# A nanobody against FmdE from Intestinibacter

The starting design is a 123-residue nanobody that rests, mostly through its CDR3 loop, against helices and neighboring strands of FmdE (molybdenum formylmethanofuran dehydrogenase operon) from Intestinibacter. All structures and binding outcomes here are computed predictions, and none is an experimental measurement.

Target sequence, possibly one domain of the protein: MKFDKELWEKVTEFHGHKCPGIAMGFKMCEAVVLEMDVNTLEDEVICISENKTCPVDAVRFIFGCTEDNQKLEIRPSDNLAFSFFNKVNGEKLKVQLRELNKDKKMDKNECMNYILNANPFDLVVFSEPVFGF

Starting nanobody: QVQLQESGGGLVQAGGSLRLSCAASGRTFSKYNMGWFRQAPGKEREFVTAIRATDGSTNYADSVKGRFTISRDNAKNTAYLQMNSLKPEDTAVYYCAGQRSTSDLKEEYFLYWGQGTQVTVSS

The two are predicted to dock like this:
Amino acid sequence: MKFDKELWEKVTEFHGHKCPGIAMGFKMCEAVVLEMDVNTLEDEVICISENKTCPVDAVRFIFGCTEDNQKLEIRPSDNLAFSFFNKVNGEKLKVQLRELNKDKKMDKNECMNYILNANPFDLVVFSEPVFGF
Amino acid sequence: QVQLQESGGGLVQAGGSLRLSCAASGRTFSKYNMGWFRQAPGKEREFVTAIRATDGSTNYADSVKGRFTISRDNAKNTAYLQMNSLKPEDTAVYYCAGQRSTSDLKEEYFLYWGQGTQVTVSS
Repeated sequence: MKFDKELWEKVTEFHGHKCPGIAMGFKMCEAVVLEMDVNTLEDEVICISENKTCPVDAVRFIFGCTEDNQKLEIRPSDNLAFSFFNKVNGEKLKVQLRELNKDKKMDKNECMNYILNANPFDLVVFSEPVFGF
Repeated sequence: QVQLQESGGGLVQAGGSLRLSCAASGRTFSKYNMGWFRQAPGKEREFVTAIRATDGSTNYADSVKGRFTISRDNAKNTAYLQMNSLKPEDTAVYYCAGQRSTSDLKEEYFLYWGQGTQVTVSS
């Protein structure tokens, strides 16, 4: 899966609008696909999300993890973090959004574009999941 | 994903030296910061040292400065921990760990871990 403009447009169409939150989720998913051995179309992936707002729709669209198919569970915290488990190969990781360095105020469009243009590994940290799958 | 395997642990007398190795396989080693952590019985795991992928800069816990040296060999996909002037207090299981080169050197941000190798320093 390529994280290009076409995928971005599809994710935002699914979400219903463009915002910094869905851009954060989009880039977090990009980081996961680059670090984790996963085929988002073929693999059976489970996600536990600590976030319940806009970023989670990127997980729903890109990984097909939803509450309805029991592949997504929301366990809220103060963190923007997703824990993934690939049932096909046993790989797992947690991705968390960094505190972004905001030396200057940006409007929503500027913030969104900063996020979309960033190297995904500059936006996130990885750790071992603390949740059991 | 990256797989890490430690070697070189064992029993050594106080004042002696030991060299640990951490062989990495899987993804490209040169993109990962490498660190060493240790855990003595009944204690929390603690940071020992790390070496950054980008510039080879190093960080050491105060308890090991001047005695331990971390290095890396990207051609061999291996990190090393040279331990000199060993003390009984250095007795622990030593873990090699890896993280993406852009991460802070916090234990929670090390994603990949070896199984550990025992180092025992006798008095």

Residues are numbered sequentially along each chain, with no antibody numbering scheme. On the helical side, target Glu35 meets the nanobody's Arg27 and Tyr32 from CDR1 and Arg100 and Tyr112 from CDR3. Nanobody Thr102 hydrogen-bonds to target Arg98 and the backbone of target Phe121. Along the strands, nanobody Tyr109 and Leu111 lie against the target's Leu93 and Val125 to Ser127, while framework Gln1 touches target Glu91. Each variant is built on the running best and compared with it.

## CDR3 along the target's strands

What does Tyr109Phe do, given that this CDR3 tyrosine rests on target Val125? The variant is far less likely to bind, by the model, and no reliable pose emerges. Only a hydroxyl is removed, and it had no evident hydrogen bond to the target, so the contacts do not explain the size of the drop.

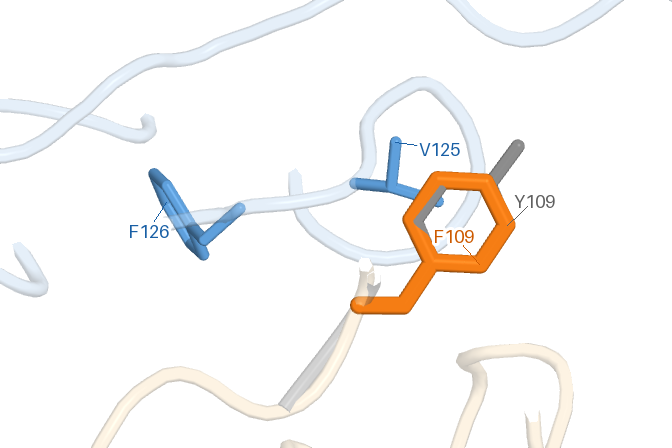
Tyr109Phe overlaid on the earlier pose near target Val125 and Phe126, with the old side chain gray, the new one orange and target residues blue. Only one of the repeated predictions is pictured each time, with dashes for its possible hydrogen bonds; some don't hold up in repeat predictions, and the text doesn't count them.

How does Tyr109Trp fare, with a larger ring replacing the one on target Val125? The model rates binding as much less likely and cannot place the nanobody with confidence. The indole may fit poorly here, and being aromatic is evidently not enough.

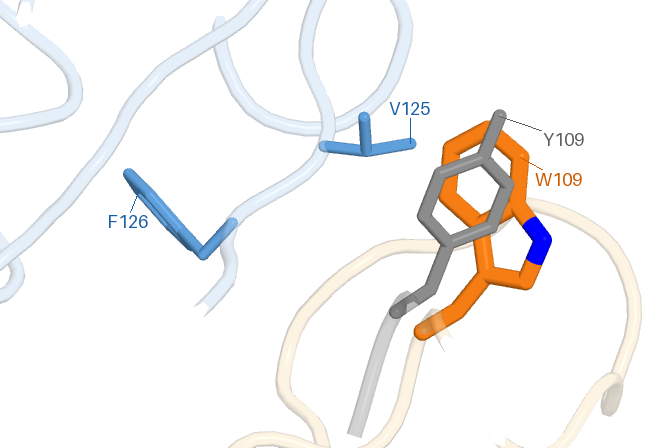
Tyr109Trp beside target Val125 and Phe126.

What about Tyr109Arg/Tyr112Lys, which replaces both the ring on target Val125 and the CDR3 tyrosine that hydrogen-bonds to target Glu35? The predicted chance of binding falls steeply, and the pose becomes uncertain. Lysine could in principle pair with the glutamate, but flexible, charged chains may be poor substitutes for these rings. The blame cannot be divided between the edits.

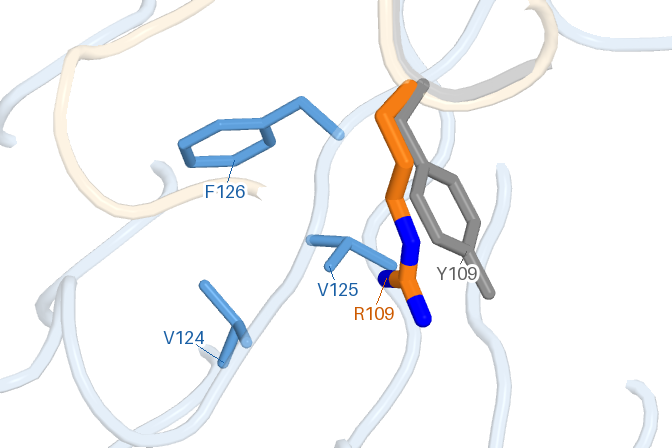
Tyr109Arg overlaid on the earlier pose near target Val124, Val125 and Phe126.

What follows from Leu111Phe, at the CDR3 leucine that nestles against target Leu93, Phe126 and Ser127? This variant is much less likely to bind, by the model, and has no dependable pose. Phenylalanine is also hydrophobic, but its broad, rigid ring may be too bulky for the space.

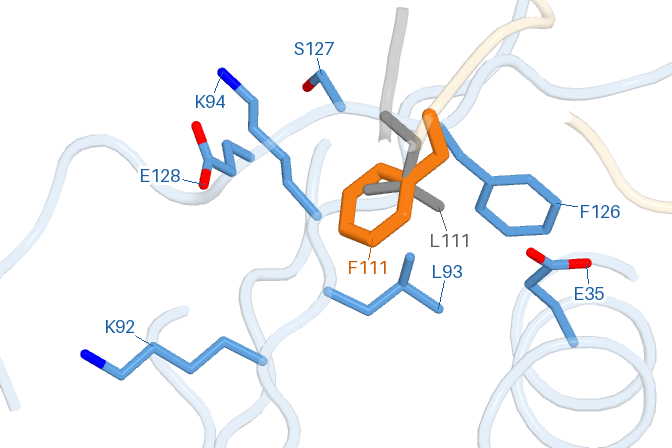
Leu111Phe among target Glu35, Lys92 to Lys94 and Phe126 to Glu128.

How does Tyr109Asn compare, putting a small amide where the ring meets target Val125? Binding becomes far less likely in the prediction, with no settled placement. A short polar side chain probably covers the valine poorly, although the phenylalanine result shows that coverage cannot be the whole story.

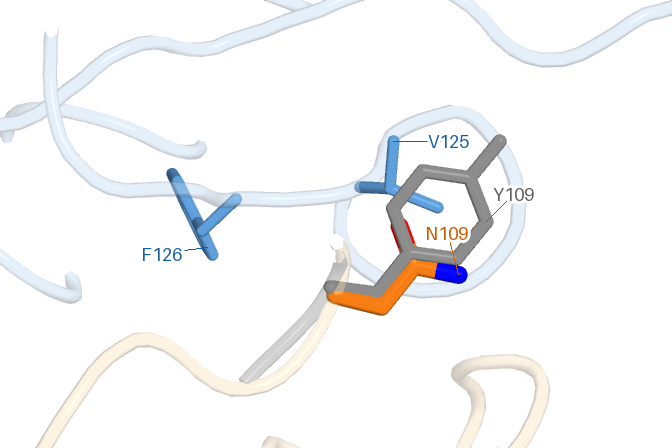
Tyr109Asn overlaid on the earlier pose near target Val125 and Phe126.

## Around the helix carrying target Glu35

What happens with Arg27Ile, where the CDR1 arginine hydrogen-bonds to the backbone of target Leu34 and Glu35 and lies against Glu35? By the model, the variant is far less likely to bind, and its position on the target is unresolved. Isoleucine's side chain cannot donate hydrogen bonds, which may matter in this version of the loop.

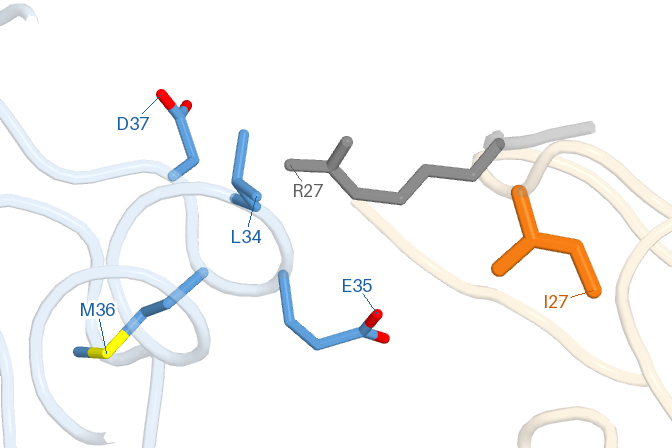
Arg27Ile overlaid on the earlier pose near target Leu34 to Asp37.

What is the effect of Arg100His, at the CDR3 arginine that forms a salt bridge with target Glu35 and leans on target Phe121? The model finds binding less likely and offers no trustworthy pose. Histidine is shorter and mostly neutral, so it probably cannot reproduce the charge pairing.

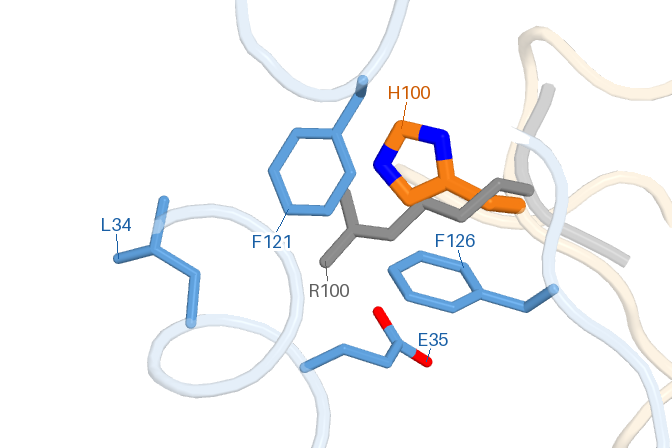
Arg100His near target Leu34, Glu35, Phe121 and Phe126.

How does Tyr112His fare, changing the ring that hydrogen-bonds to target Glu35? Its modelled prospects of binding are much poorer, with no clear docking position. Histidine can donate a hydrogen bond, but it may lack the reach of the tyrosine hydroxyl.

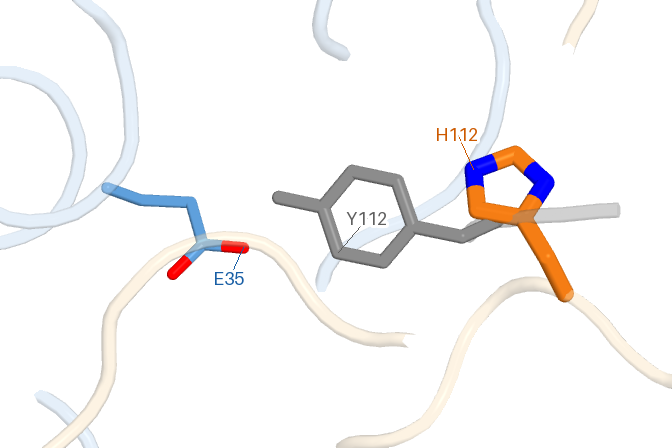
Tyr112His beside target Glu35.

What does Arg27Leu do in place of the arginine that reaches the backbone of target Leu34 and Glu35? It leaves the nanobody less likely to bind, by the model, though the drop is smaller than with isoleucine. The pose is again uncertain. Both edits may give up polar contacts without supplying anything in return.

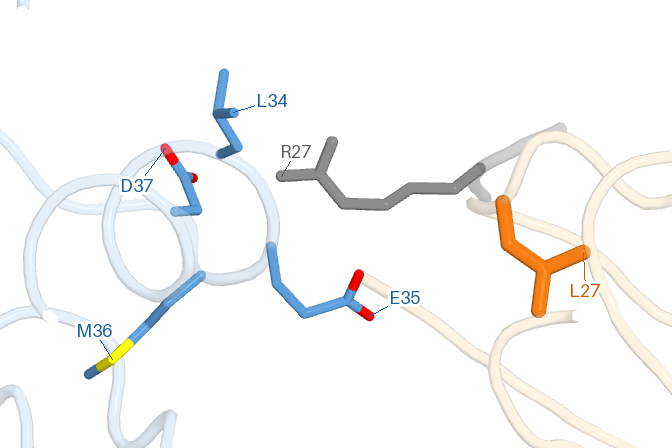
Arg27Leu overlaid on the earlier pose near target Leu34 to Asp37.

## The CDR1 and CDR3 loops

What comes of Lys31Asp, a charge reversal at a CDR1 position with no stable target contact? The variant is more likely to bind, by the model, and becomes the running best. Asp31 makes no lasting contact either, but nanobody Arg27 gains a salt bridge with target Asp37. The benefit may be indirect, through a shift in the loop or less positive charge near an otherwise well-placed arginine.

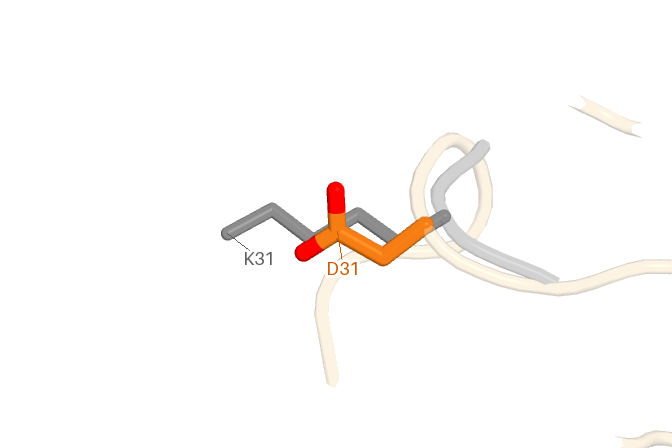
Lys31Asp, with no target residue close enough to be drawn.

What about Arg27Pro/Leu111Ile, given that the arginine now engages target Leu34, Glu35 and Asp37, and the leucine touches target Leu93 and Ser127? The predicted likelihood of binding rises, and both edits join Asp31 in the running best. Pro27 has no persistent target contact, while Ile111 keeps the leucine's partners and adds target Glu35 and Phe126. Isoleucine may fit more snugly, and proline may stiffen CDR1, but neither edit is tested alone. Arg27's contacts are therefore dispensable in this setting, despite the earlier losses with isoleucine and leucine.

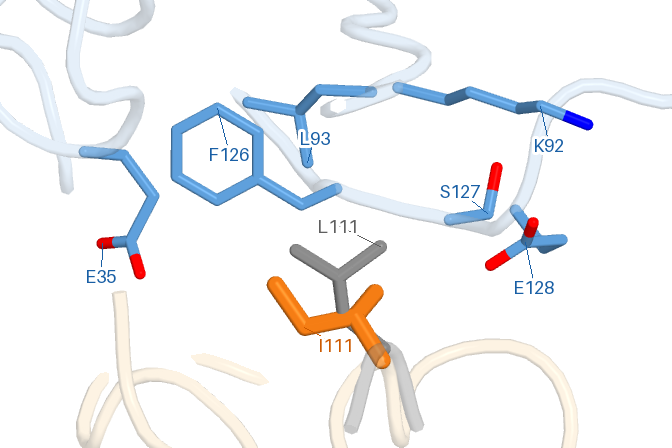
Leu111Ile among target Glu35, Lys92, Leu93 and Phe126 to Glu128.

What does Ser103Gln change, at a CDR3 serine that only grazes target Arg98? The model judges this variant more likely to bind, so it takes over as the running best. Gln103 hydrogen-bonds to the backbone of target Val124 and Phe126 and rests against Val125. Nanobody Arg100 also gains contact with target Phe126, while Ile111 loses its contact with target Glu35. The longer side chain probably helps by bringing an amide, both donor and acceptor, to exposed backbone groups on the strand.

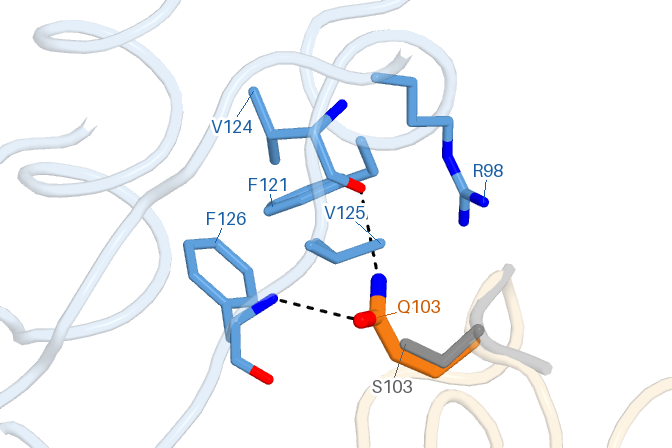
Ser103Gln near target Arg98, Phe121 and Val124 to Phe126.

## CDR3 across strand and helix

How does Tyr109Ile fare, swapping the ring on target Val125 for a branched hydrophobic chain? It is far less likely to bind, by the model. Ile109 touches target Ser127 instead, nanobody Gln103 loses its hold on target Val124 and Val125, and Arg100 parts from target Phe126. This suggests that the tyrosine helps position the surrounding loop.

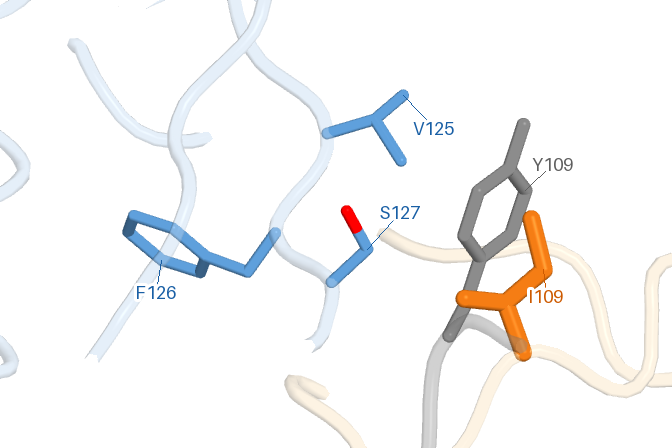
Tyr109Ile beside target Val125, Phe126 and Ser127.

What results from Arg100Asp/Tyr109Val, where the arginine pairs with target Glu35 and touches Phe121 and Phe126, and the tyrosine covers target Val125? The model makes binding much less likely and settles on no pose. An acid facing the glutamate and the missing ring could each contribute, but this variant cannot separate them.

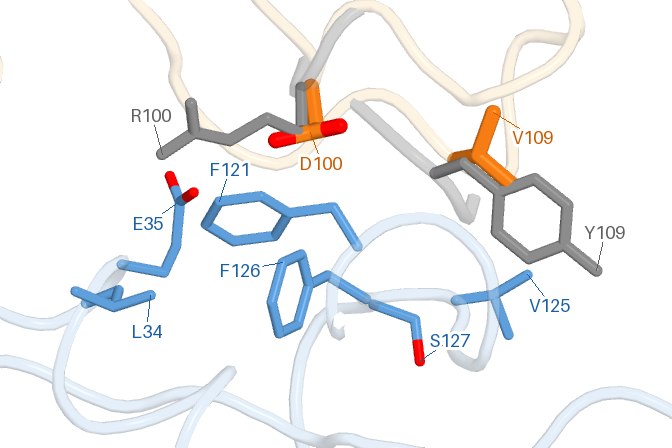
Arg100Asp/Tyr109Val overlaid on the earlier pose near target Leu34, Glu35, Phe121 and Val125 to Ser127.

What about Thr102Asp/Tyr109Phe, which alters the tyrosine on target Val125 and the threonine that hydrogen-bonds to target Arg98 and the Phe121 backbone while lying against Phe121? The computed chance of binding drops sharply. Asp102 keeps the bond from its own backbone to target Arg98, but loses Phe121 and sits near the like charge of target Asp122. Phe109 moves to target Ser127, and Gln103 loses its bond to target Val124. New contacts, from nanobody Gln1 to target Asp37 and between the backbones of nanobody Glu108 and target Glu128, do not compensate. Repulsion is plausible, but Tyr109Phe alone was very costly in the starting design, so the aspartate's share is unknown.

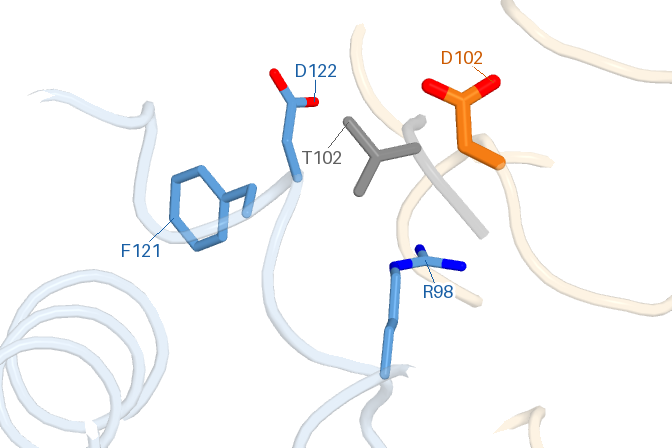
Thr102Asp near target Arg98, Phe121 and Asp122.

What does Arg100Asp do alone, replacing the arginine that spans target Glu35, Phe121 and Phe126? By the model, the nanobody is far less likely to bind, and no firm pose is found. This edit is thus enough to cause a large loss without Tyr109Val, probably because it turns attraction to the glutamate into repulsion.

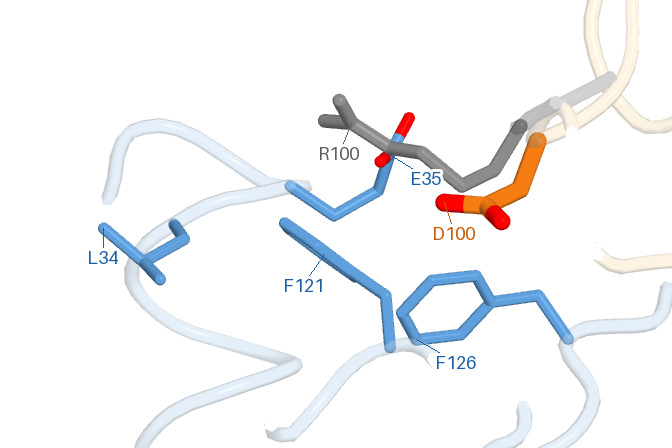
Arg100Asp overlaid on the earlier pose near target Leu34, Glu35, Phe121 and Phe126.

How does Arg100Glu compare, with a longer acid replacing the arginine that pairs with target Glu35 and touches both phenylalanines? Predicted binding is again much less likely, and the placement is unreliable. Extra length brings no rescue, which points to charge as the problem and fits the milder loss with histidine.

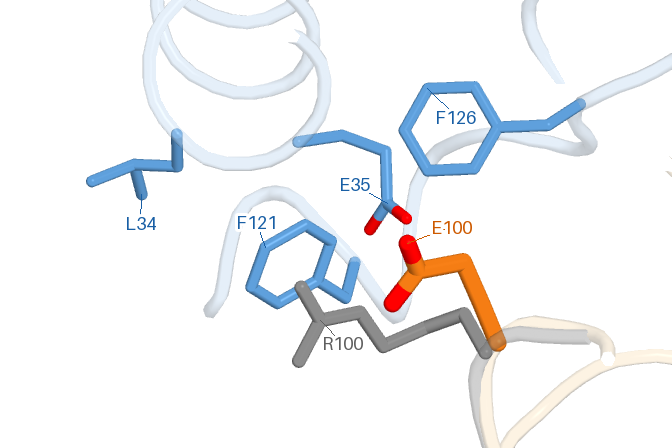
Arg100Glu overlaid on the earlier pose near target Leu34, Glu35, Phe121 and Phe126.

What happens with Tyr109Ser/Tyr112Arg, which replaces the ring on target Val125 and the one that hydrogen-bonds to and rests against target Glu35? The variant is less likely to bind, by the model. Ser109 only brushes target Val125 and Phe126, while Arg112 forms salt bridges with target Glu35 and Glu91 and hydrogen-bonds to the Glu35 backbone. Nanobody Arg100 and Ile111 gain packing against target Glu35 as Tyr32 loses it, and Ile111 also touches target Leu93. The arginine may partly offset the loss of Tyr109, but it is never tested alone.

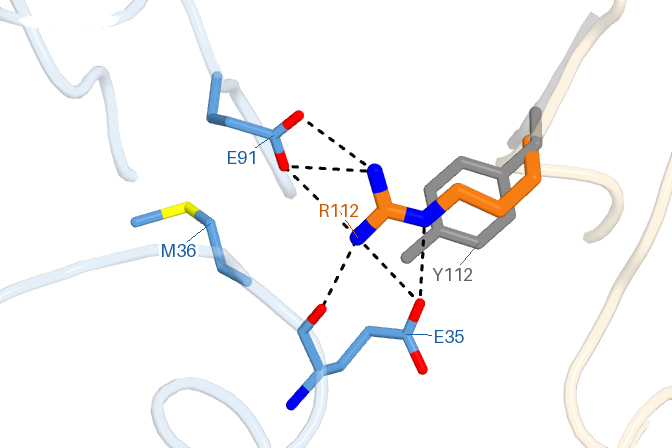
Tyr112Arg near target Glu35, Met36 and Glu91.

## What this target wants from a binder

The overall best design carries Arg27Pro/Lys31Asp/Ser103Gln/Leu111Ile. It is far more likely to bind than the start, by the model, although its predicted interface is only moderately confident.

Its sequence: QVQLQESGGGLVQAGGSLRLSCAASGPTFSDYNMGWFRQAPGKEREFVTAIRATDGSTNYADSVKGRFTISRDNAKNTAYLQMNSLKPEDTAVYYCAGQRSTQDLKEEYFIYWGQGTQVTVSS

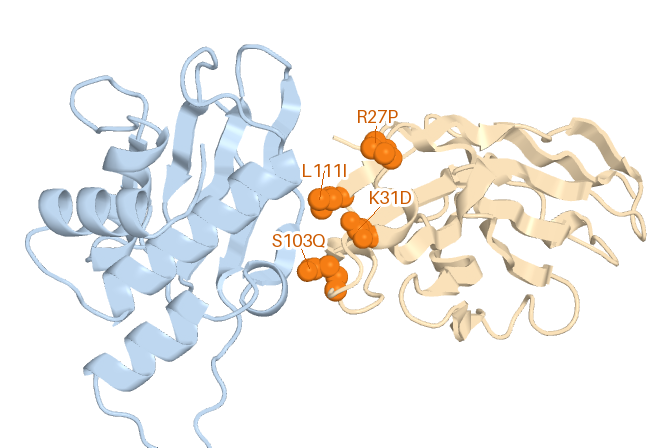
The whole final complex, with the target pale blue, the nanobody pale orange and the side chains that differ from the start as orange spheres.

The predictions favor surrounding target Glu35 with a positive charge and hydrogen-bond donors: arginine at nanobody position 100, which also lies against target Phe121 and Phe126, and tyrosines at 32 and 112. Along the target strand from Val124 to Ser127, they favor glutamine at 103 to bond with the backbone, tyrosine at 109 over Val125, and a medium-sized aliphatic side chain at 111. Thr102 holds on near target Arg98 and Phe121. In CDR1, aspartate at 31 helps without a steady contact of its own, while proline at 27 is supported only together with Ile111.

The predictions argue against acids at nanobody position 100, histidine at 100 or 112, phenylalanine at 111, and isoleucine or leucine at 27 in the starting loop. Aspartate at 102, close to target Asp122, is suspect but not tested alone. Every variant that replaces Tyr109, even with phenylalanine, is predicted to be less likely to bind.